# Shaping a minibinder against a DUF4168 protein

The starting design is a 63-residue minibinder that lays its first and third helices across a helical face of its target, a DUF4168 domain-containing protein from a Saprospiraceae bacterium. Every complex here is a computed model, so the outcomes are predictions, not measurements.

Target sequence: MKKTILLFVFGLLAIGSFAQHSSLEDQAAQATAELTERYQLNAEQATKMLYIQQTRLHNIASVAELEASDPQTYIKKMKSIQSGMETSVQMLLDEEQVKVFYNELIKRRQRQADLARKMQDEGATPQQIELALVNME

Starting design: DDDDLDDDDLIDLFAREARRLKRERKDGAPEEFLSFAREKVVKSGSDDLIDIVFEIYYIAFID

This is the structural model for those sequences.
């Protein structure tokens, strides 16, 4: 009946609005779409890249509480998450794609060095600098 | 102090071993990799690497 259909439509809109907030799955899909274009991934590679990005984002979420309560453990875990992601991406890519990957790594290391230098000049502590570096995209 | 870099070293070791086993051994390479990686994770106490082991396994051995 029309009343039942209307209730489902309103309910779906409310659930849809709630589901439109970023989920880890949506963030992983967005990251994967960007990286698919950047590396020119084929369909098999894109499927595996989605798995890599899902794992990265879930692991970041799993350690988020540690940033305040145990920052040294947080830093260690965030470095491992980044290292694991970079290793997996390198394994996924072919010889030509990996050249783009290494160029992106160099750019990221330059941004890290620039951030660390700026923060050191501003009087940040070593821990403050490390926290900023592991939170950098 | 000898183990402060073990996570990064272990990740590199897992990637190298997966590639070696895929290249050099046709039968049982996926199972051999998982056995190797599990043993290393247990001995090192690096339980937070379990997800990356399965990720490397998936990338290396699953089509």
């Amino acid at each position: 009946m029309k009343k039942t259909i209307l209730l489902f439509v309103f309910g779906l809109l409310a659930i849809g609005s709630f589901a439109q907030h970023s989920s880890l799955e949506d963030q992983a899909a967005q990251a994967t779409a960007e990286l698919t274009e950047r590396y020119q991934l084929n369909a098999e590679q894109a499927t595996k890249m989605l798995y890599i990005q899902q794992t990265r984002l879930h692991n970041i979420a799993s350690v988020a509480e540690l940033e305040a309560s145990d920052p040294q453990t947080y830093i260690k875990k965030m470095k491992s998450i980044q290292s694991g992601m970079e290793t997996s991406v390198q394994m996924l890519l072919d010889e030509e794609q990996v050249k783009v990957f290494y160029n992106e790594l160099i750019k990221r290391r330059q941004r890290q060095a620039d951030l660390a230098r700026k923060m050191q000049d501003e009087g940040a502590t070593p821990q403050q600098i490390e926290l900023a570096l592991v939170n950098m995209e | 102090d000898d183990d402060d870099l073990d996570d990064d070293d272990l990740i590199d070791l897992f990637a190298r071993e997966a590639r070696r086993l895929k290249r050099e051994r046709k039968d049982g390479a996926p199972e051999e990799f998982l056995s190797f990686a599990r043993e290393k994770v247990v001995k090192s106490g690096s339980d937070d690497l379990i997800d990356i082991v399965f990720e490397i396994y998936y990338i290396a051995f699953i089509d």

From binder helix 1, Asp7, Ile11 and Ala15 meet the target between Ser80 and Met91. From helix 3, Asp48 forms a salt bridge with target Lys77, while Ile52, Glu55, Ile56, Tyr58 and Ile59 cover a surface that includes target Tyr51, Gly84 and Met91. All swaps are in the binder, each made on the running best.

## Asp51Ser

Binder Asp51 grazes target Thr55 and Asn59. What does a small, uncharged serine do here?

The swap is predicted to be neutral and is not kept. Serine hydrogen-bonds to target Asn59 and binder Ile11 reaches target Ser80, but binder Ala15 loses target Met91, perhaps offsetting the gains.

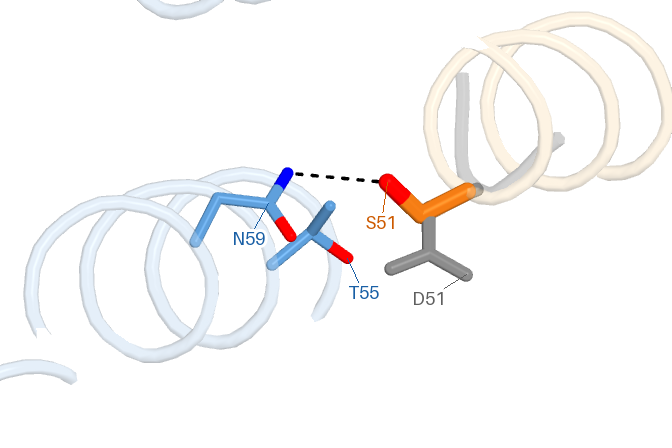
Asp51Ser, with the old side chain gray, the new one orange, and target Thr55 and Asn59 blue. Throughout, dashed lines are the polar contacts of just the one model drawn; the discussion ignores those that don't recur across predictions.

## Arg19Lys and Tyr58Arg

Binder Arg19 skims target Gln90 and Met91, while binder Tyr58 rests against target Lys48 and Tyr51. Can lysine and arginine stand in?

This design is a far poorer predicted binder. It cannot be placed reliably on the target, so no contacts tell us which swap is responsible.

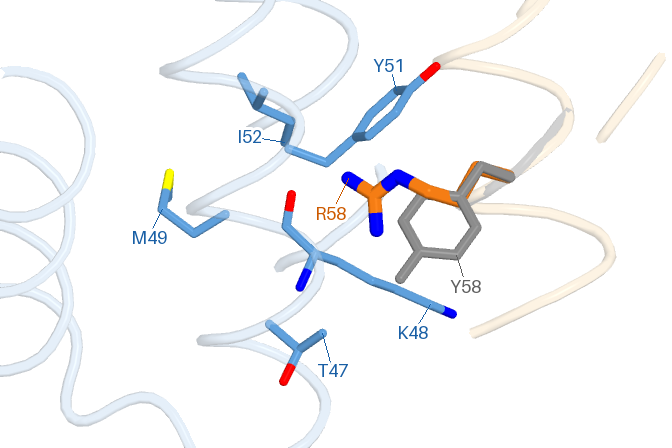
Tyr58Arg, overlaid on the earlier pose, near target Lys48 and Tyr51.

## Glu55Phe and Tyr58Phe

Binder Glu55 lies against target Tyr51, Ile52 and Thr55 and hydrogen-bonds to Ser88. What if both it and binder Tyr58, beside target Lys48 and Tyr51, become phenylalanine?

The pair is predicted to be strongly deleterious, with no dependable binding arrangement. A ring may crowd position 55, though neither swap is isolated.

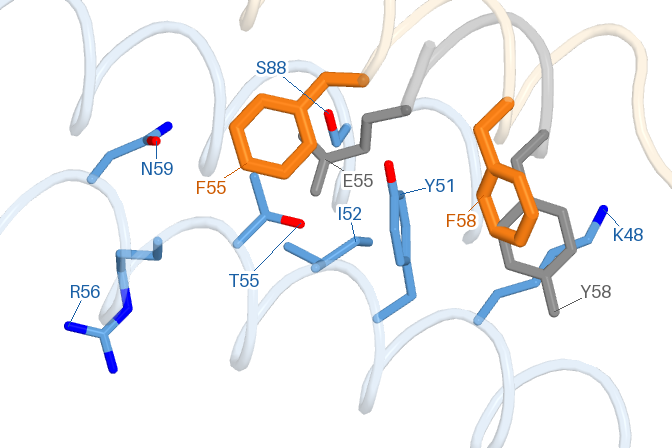
Glu55Phe and Tyr58Phe among target Lys48, Tyr51, Thr55 and Ser88.

## Asp8Thr

On binder helix 1, Asp8 only brushes target Lys79, Ser80 and Ser83. Does threonine make a difference?

It gives a far better predicted binder, which becomes the running best. Threonine merely grazes target Ser83, so the contacts do not explain the gain. Thinning the binder's crowded N-terminal negative charge is one possibility.

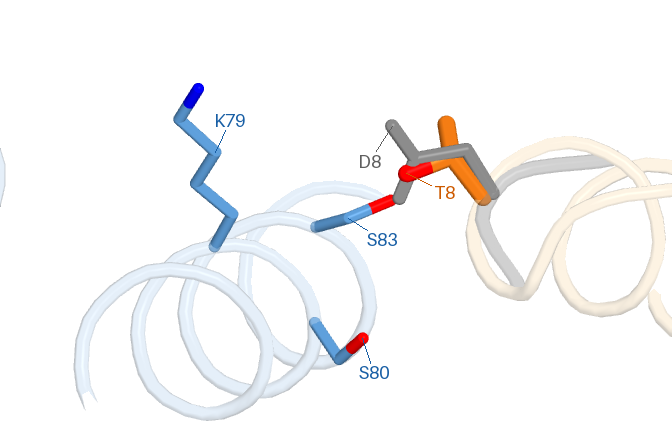
Asp8Thr beside target Lys79, Ser80 and Ser83.

## Ile11Gln

Binder Ile11 covers target Ser83, Gly84 and Thr87. Does this fairly polar patch prefer glutamine?

The prediction is neutral, and isoleucine stays. Glutamine hydrogen-bonds to target Ser80, Ser83 and the Gly84 backbone. Elsewhere, binder Asp51 gains a bond to target Asn59, and binder Glu55 loses packing against target Thr55. The new bonds may only repay the cost of shedding water.

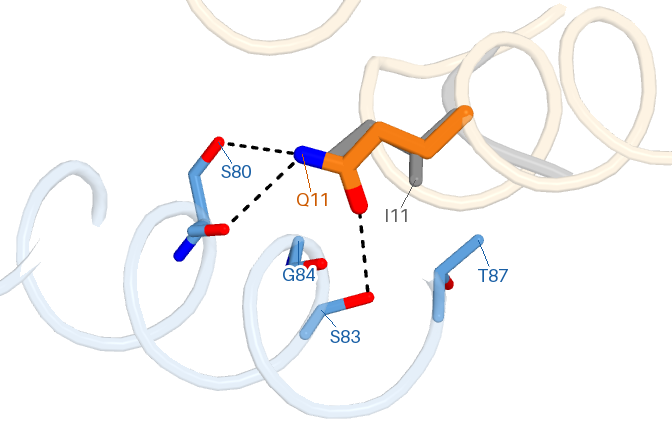
Ile11Gln with target Ser80, Ser83, Gly84 and Thr87.

## Glu55Asp

In the running best, Glu55 contacts target Tyr51 and Ile52 and hydrogen-bonds to Thr55 and Ser88. What happens if the acid is one carbon shorter?

Shortening it is predicted to be strongly deleterious. Aspartate keeps target Tyr51 and Thr55 but no longer reaches Ile52 or Ser88. Plausibly, the interface still pays to bury a charge while getting less in return.

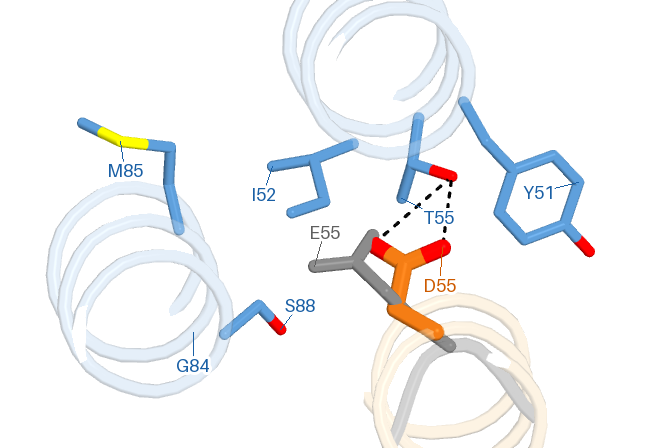
Glu55Asp among target Tyr51, Ile52, Thr55 and Ser88.

## Asp7Asn

Binder Asp7 hydrogen-bonds to target Ser80. Does its charge matter?

Apparently little: asparagine is predicted to be neutral, and aspartate remains. The amide also bonds to target Ser80, whose hydroxyl needs no charged partner.

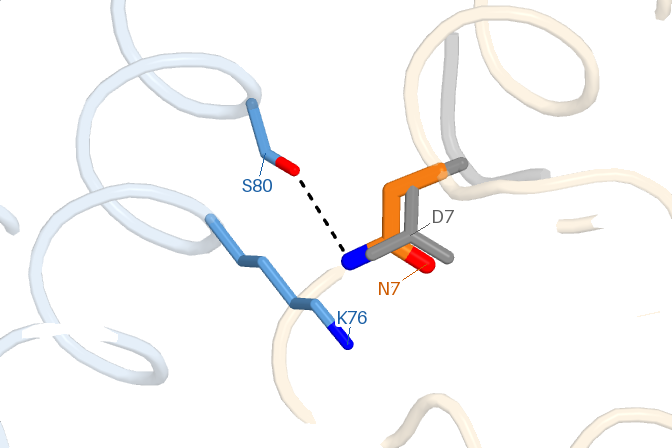
Asp7Asn near target Lys76 and Ser80.

## Ala15Val and Asp51Leu

Binder Ala15 sits against target Met91, and binder Asp51 skirts target Thr55, His58 and Asn59. How do larger hydrophobic groups fare?

The result is a much poorer predicted binder, with no trustworthy placement. Branched valine may not fit where alanine does, but leucine could also be responsible.

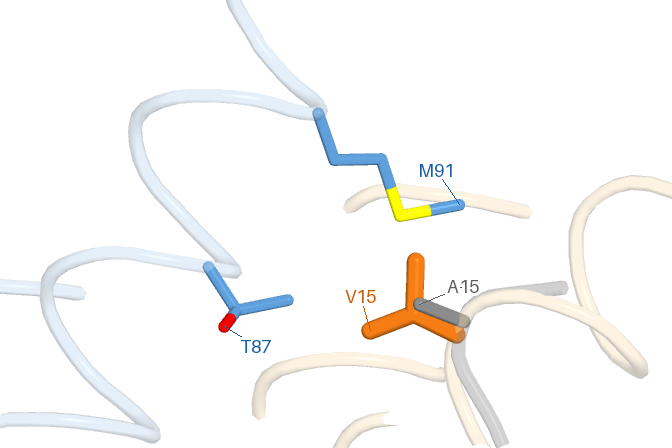
Ala15Val beside target Thr87 and Met91.

## Phe54Ile

Binder Phe54 makes glancing contact with target Tyr51. What follows from trading its ring for isoleucine?

Predicted binding is about unchanged, and the swap is dropped. Isoleucine's contact is equally faint, suggesting that neither side chain contributes much directly.

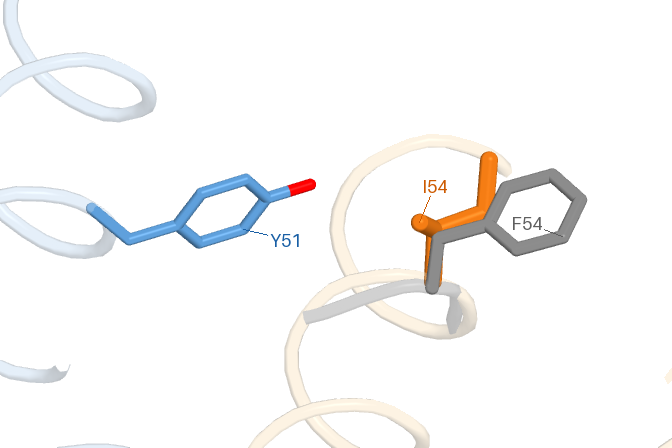
Phe54Ile next to target Tyr51.

## Ala15Lys

Binder Ala15 offers target Met91 just a methyl group. What about a long lysine?

This swap is predicted to be highly deleterious. Lysine touches both target Thr87 and Met91, while binder Ile59 gains packing against target Lys48 and loses Ser88. Bulk and charge beside a methionine probably disturb the fit, despite the added contacts.

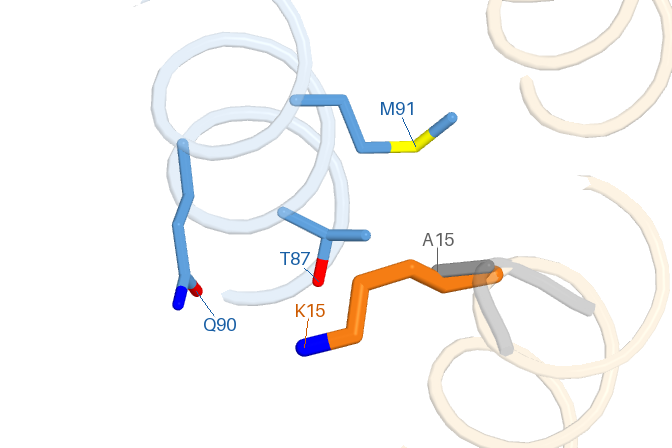
Ala15Lys with target Thr87, Gln90 and Met91.

## Phe54Tyr and Glu55Val

Binder Phe54 grazes target Tyr51, and binder Glu55 hydrogen-bonds to target Thr55 and Ser88. What if the first gains a hydroxyl and the second becomes valine?

Together they are predicted to be beneficial, and both join Asp8Thr in the running best. Tyrosine still only grazes target Tyr51, while valine nestles against that ring and target Thr55. Like aspartate, valine gives up target Ile52 and Ser88, but it has no charge to bury. That may explain the difference, although neither swap can be credited alone.

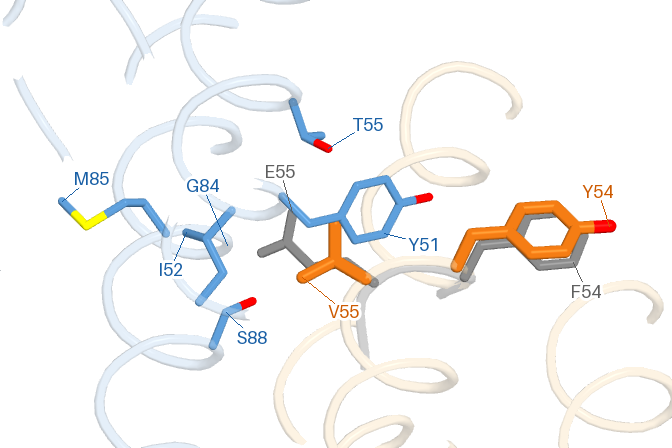
Glu55Val and Phe54Tyr with target Tyr51, Ile52, Thr55 and Ser88.

## Arg19Met and Val55Arg

Binder Arg19 lies at the fringe of target Gln90 and Met91, and binder Val55 meets target Tyr51 and Thr55. Can the positive charge move from 19 to 55?

The design is a far poorer predicted binder, and its position on the target is uncertain. A bulky, charged residue at 55 is a plausible cause, though methionine may contribute.

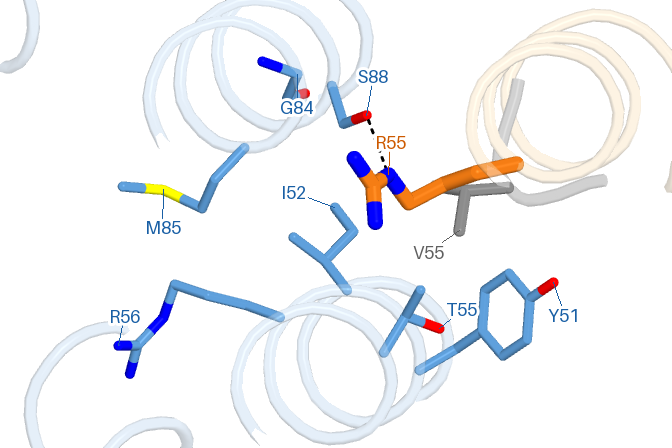
Val55Arg among target Tyr51, Thr55, Arg56 and Ser88.

## Ile56Phe

Binder Ile56 leans on target Met91. How does an aromatic ring compare?

Phenylalanine is predicted to be neutral and is not carried forward. It spreads over target Thr87, Ser88 and Met91, but binder Ala15 loses its contact with that methionine, so the packing seems merely redistributed.

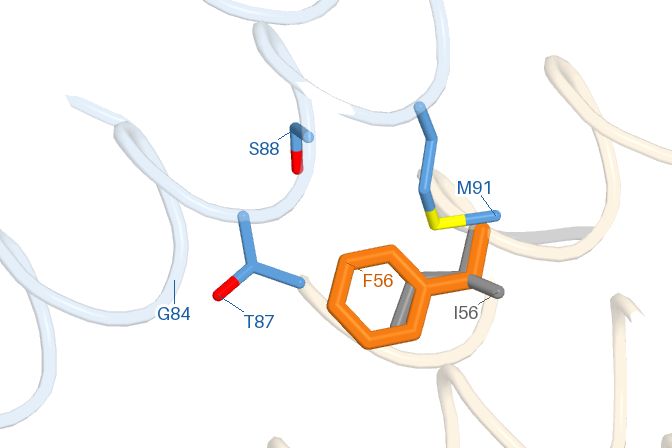
Ile56Phe with target Thr87, Ser88 and Met91.

## Ile59Lys

Binder Ile59 fits against target Ile52, Ser88 and Met91, with a backbone hydrogen bond to target Lys48. Can lysine do the same job?

The swap is predicted to be severely deleterious, and no reliable complex emerges. It likely pushes a charge into a largely hydrophobic patch, close to the positive target Lys48.

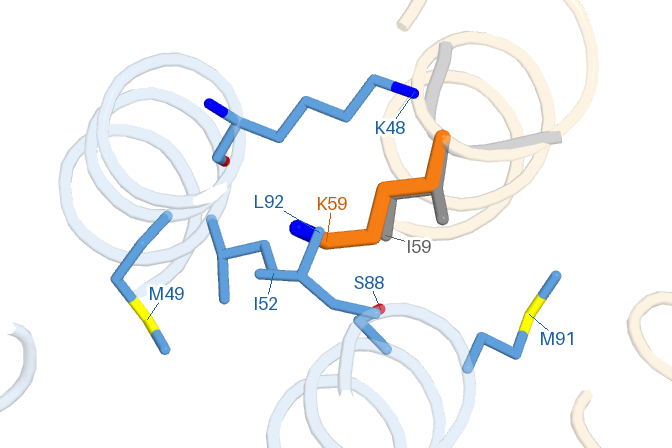
Ile59Lys, overlaid on the earlier pose, among target Lys48, Ile52, Met91 and Leu92.

## Arg19Gln and Asp63Pro

Binder Arg19 skims target Gln90 and Met91, and the binder's terminal Asp63 sits near the like-charged target Glu44. What comes of removing both binder charges?

The pair is predicted to be neutral, so the running best stands. Glutamine brushes target Met91, and proline brushes target Glu44 and Lys48. Repulsion at a loose chain end may have cost little.

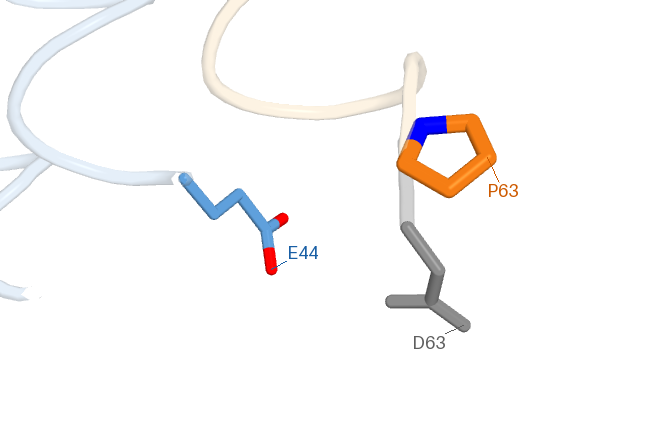
Asp63Pro near target Glu44.

## Tyr58Arg

Binder Tyr58 rests against target Lys48 and Tyr51. What does arginine do on its own?

Alone it is predicted to be neutral, and tyrosine stays. Arginine keeps the contact with target Tyr51, which may suffice. The earlier loss with Arg19Lys could therefore reflect that lysine, the combination, or the different surrounding sequence.

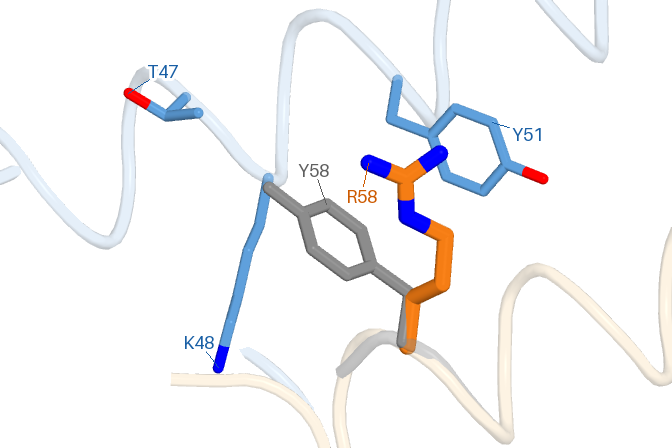
Tyr58Arg beside target Thr47, Lys48 and Tyr51.

## What this target wants

The best design overall carries Asp8Thr, Phe54Tyr and Glu55Val. It is a far better predicted binder than the start, with a confidently modelled interface.

Final design: DDDDLDDTDLIDLFAREARRLKRERKDGAPEEFLSFAREKVVKSGSDDLIDIVYVIYYIAFID

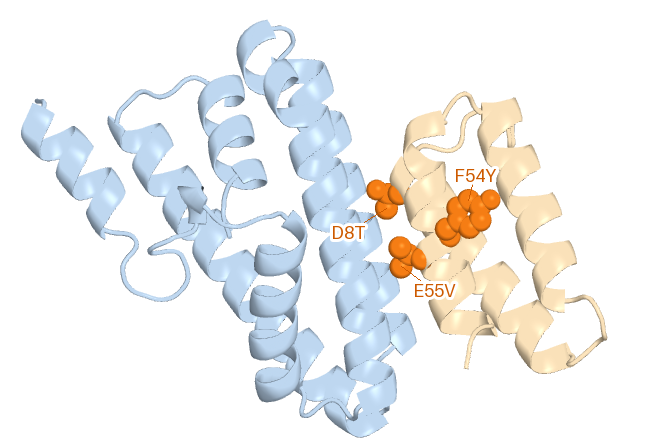
The final complex, with the target pale blue, the binder pale orange, and the side chains changed by Asp8Thr, Phe54Tyr and Glu55Val as orange spheres.

The predictions favor a hydrophobic center, with binder Ile11, Ala15, Ile52, Ile56 and Ile59 covering the target helix from Ser83 to Met91, and compact, uncharged Val55 against target Tyr51 and Thr55. Valine's advantage is seen only together with binder Tyr54. Polar links frame this center: binder Asp7 to target Ser80, binder Asp48 to target Lys77, and backbone bonds from binder Ile59 and Ile62 to target Lys48.

Among the binder's edge positions, the predictions strongly favor threonine over aspartate at 8, despite its slight contact. They tolerate an amide at 7 or 11, a ring at 56 and arginine at 58, but extra hydrogen bonds alone bring no clear gain. They favor keeping 15 small and 59 hydrophobic, avoiding lysine at either, and avoiding aspartate at 55, where paired swaps also warn against bulky side chains.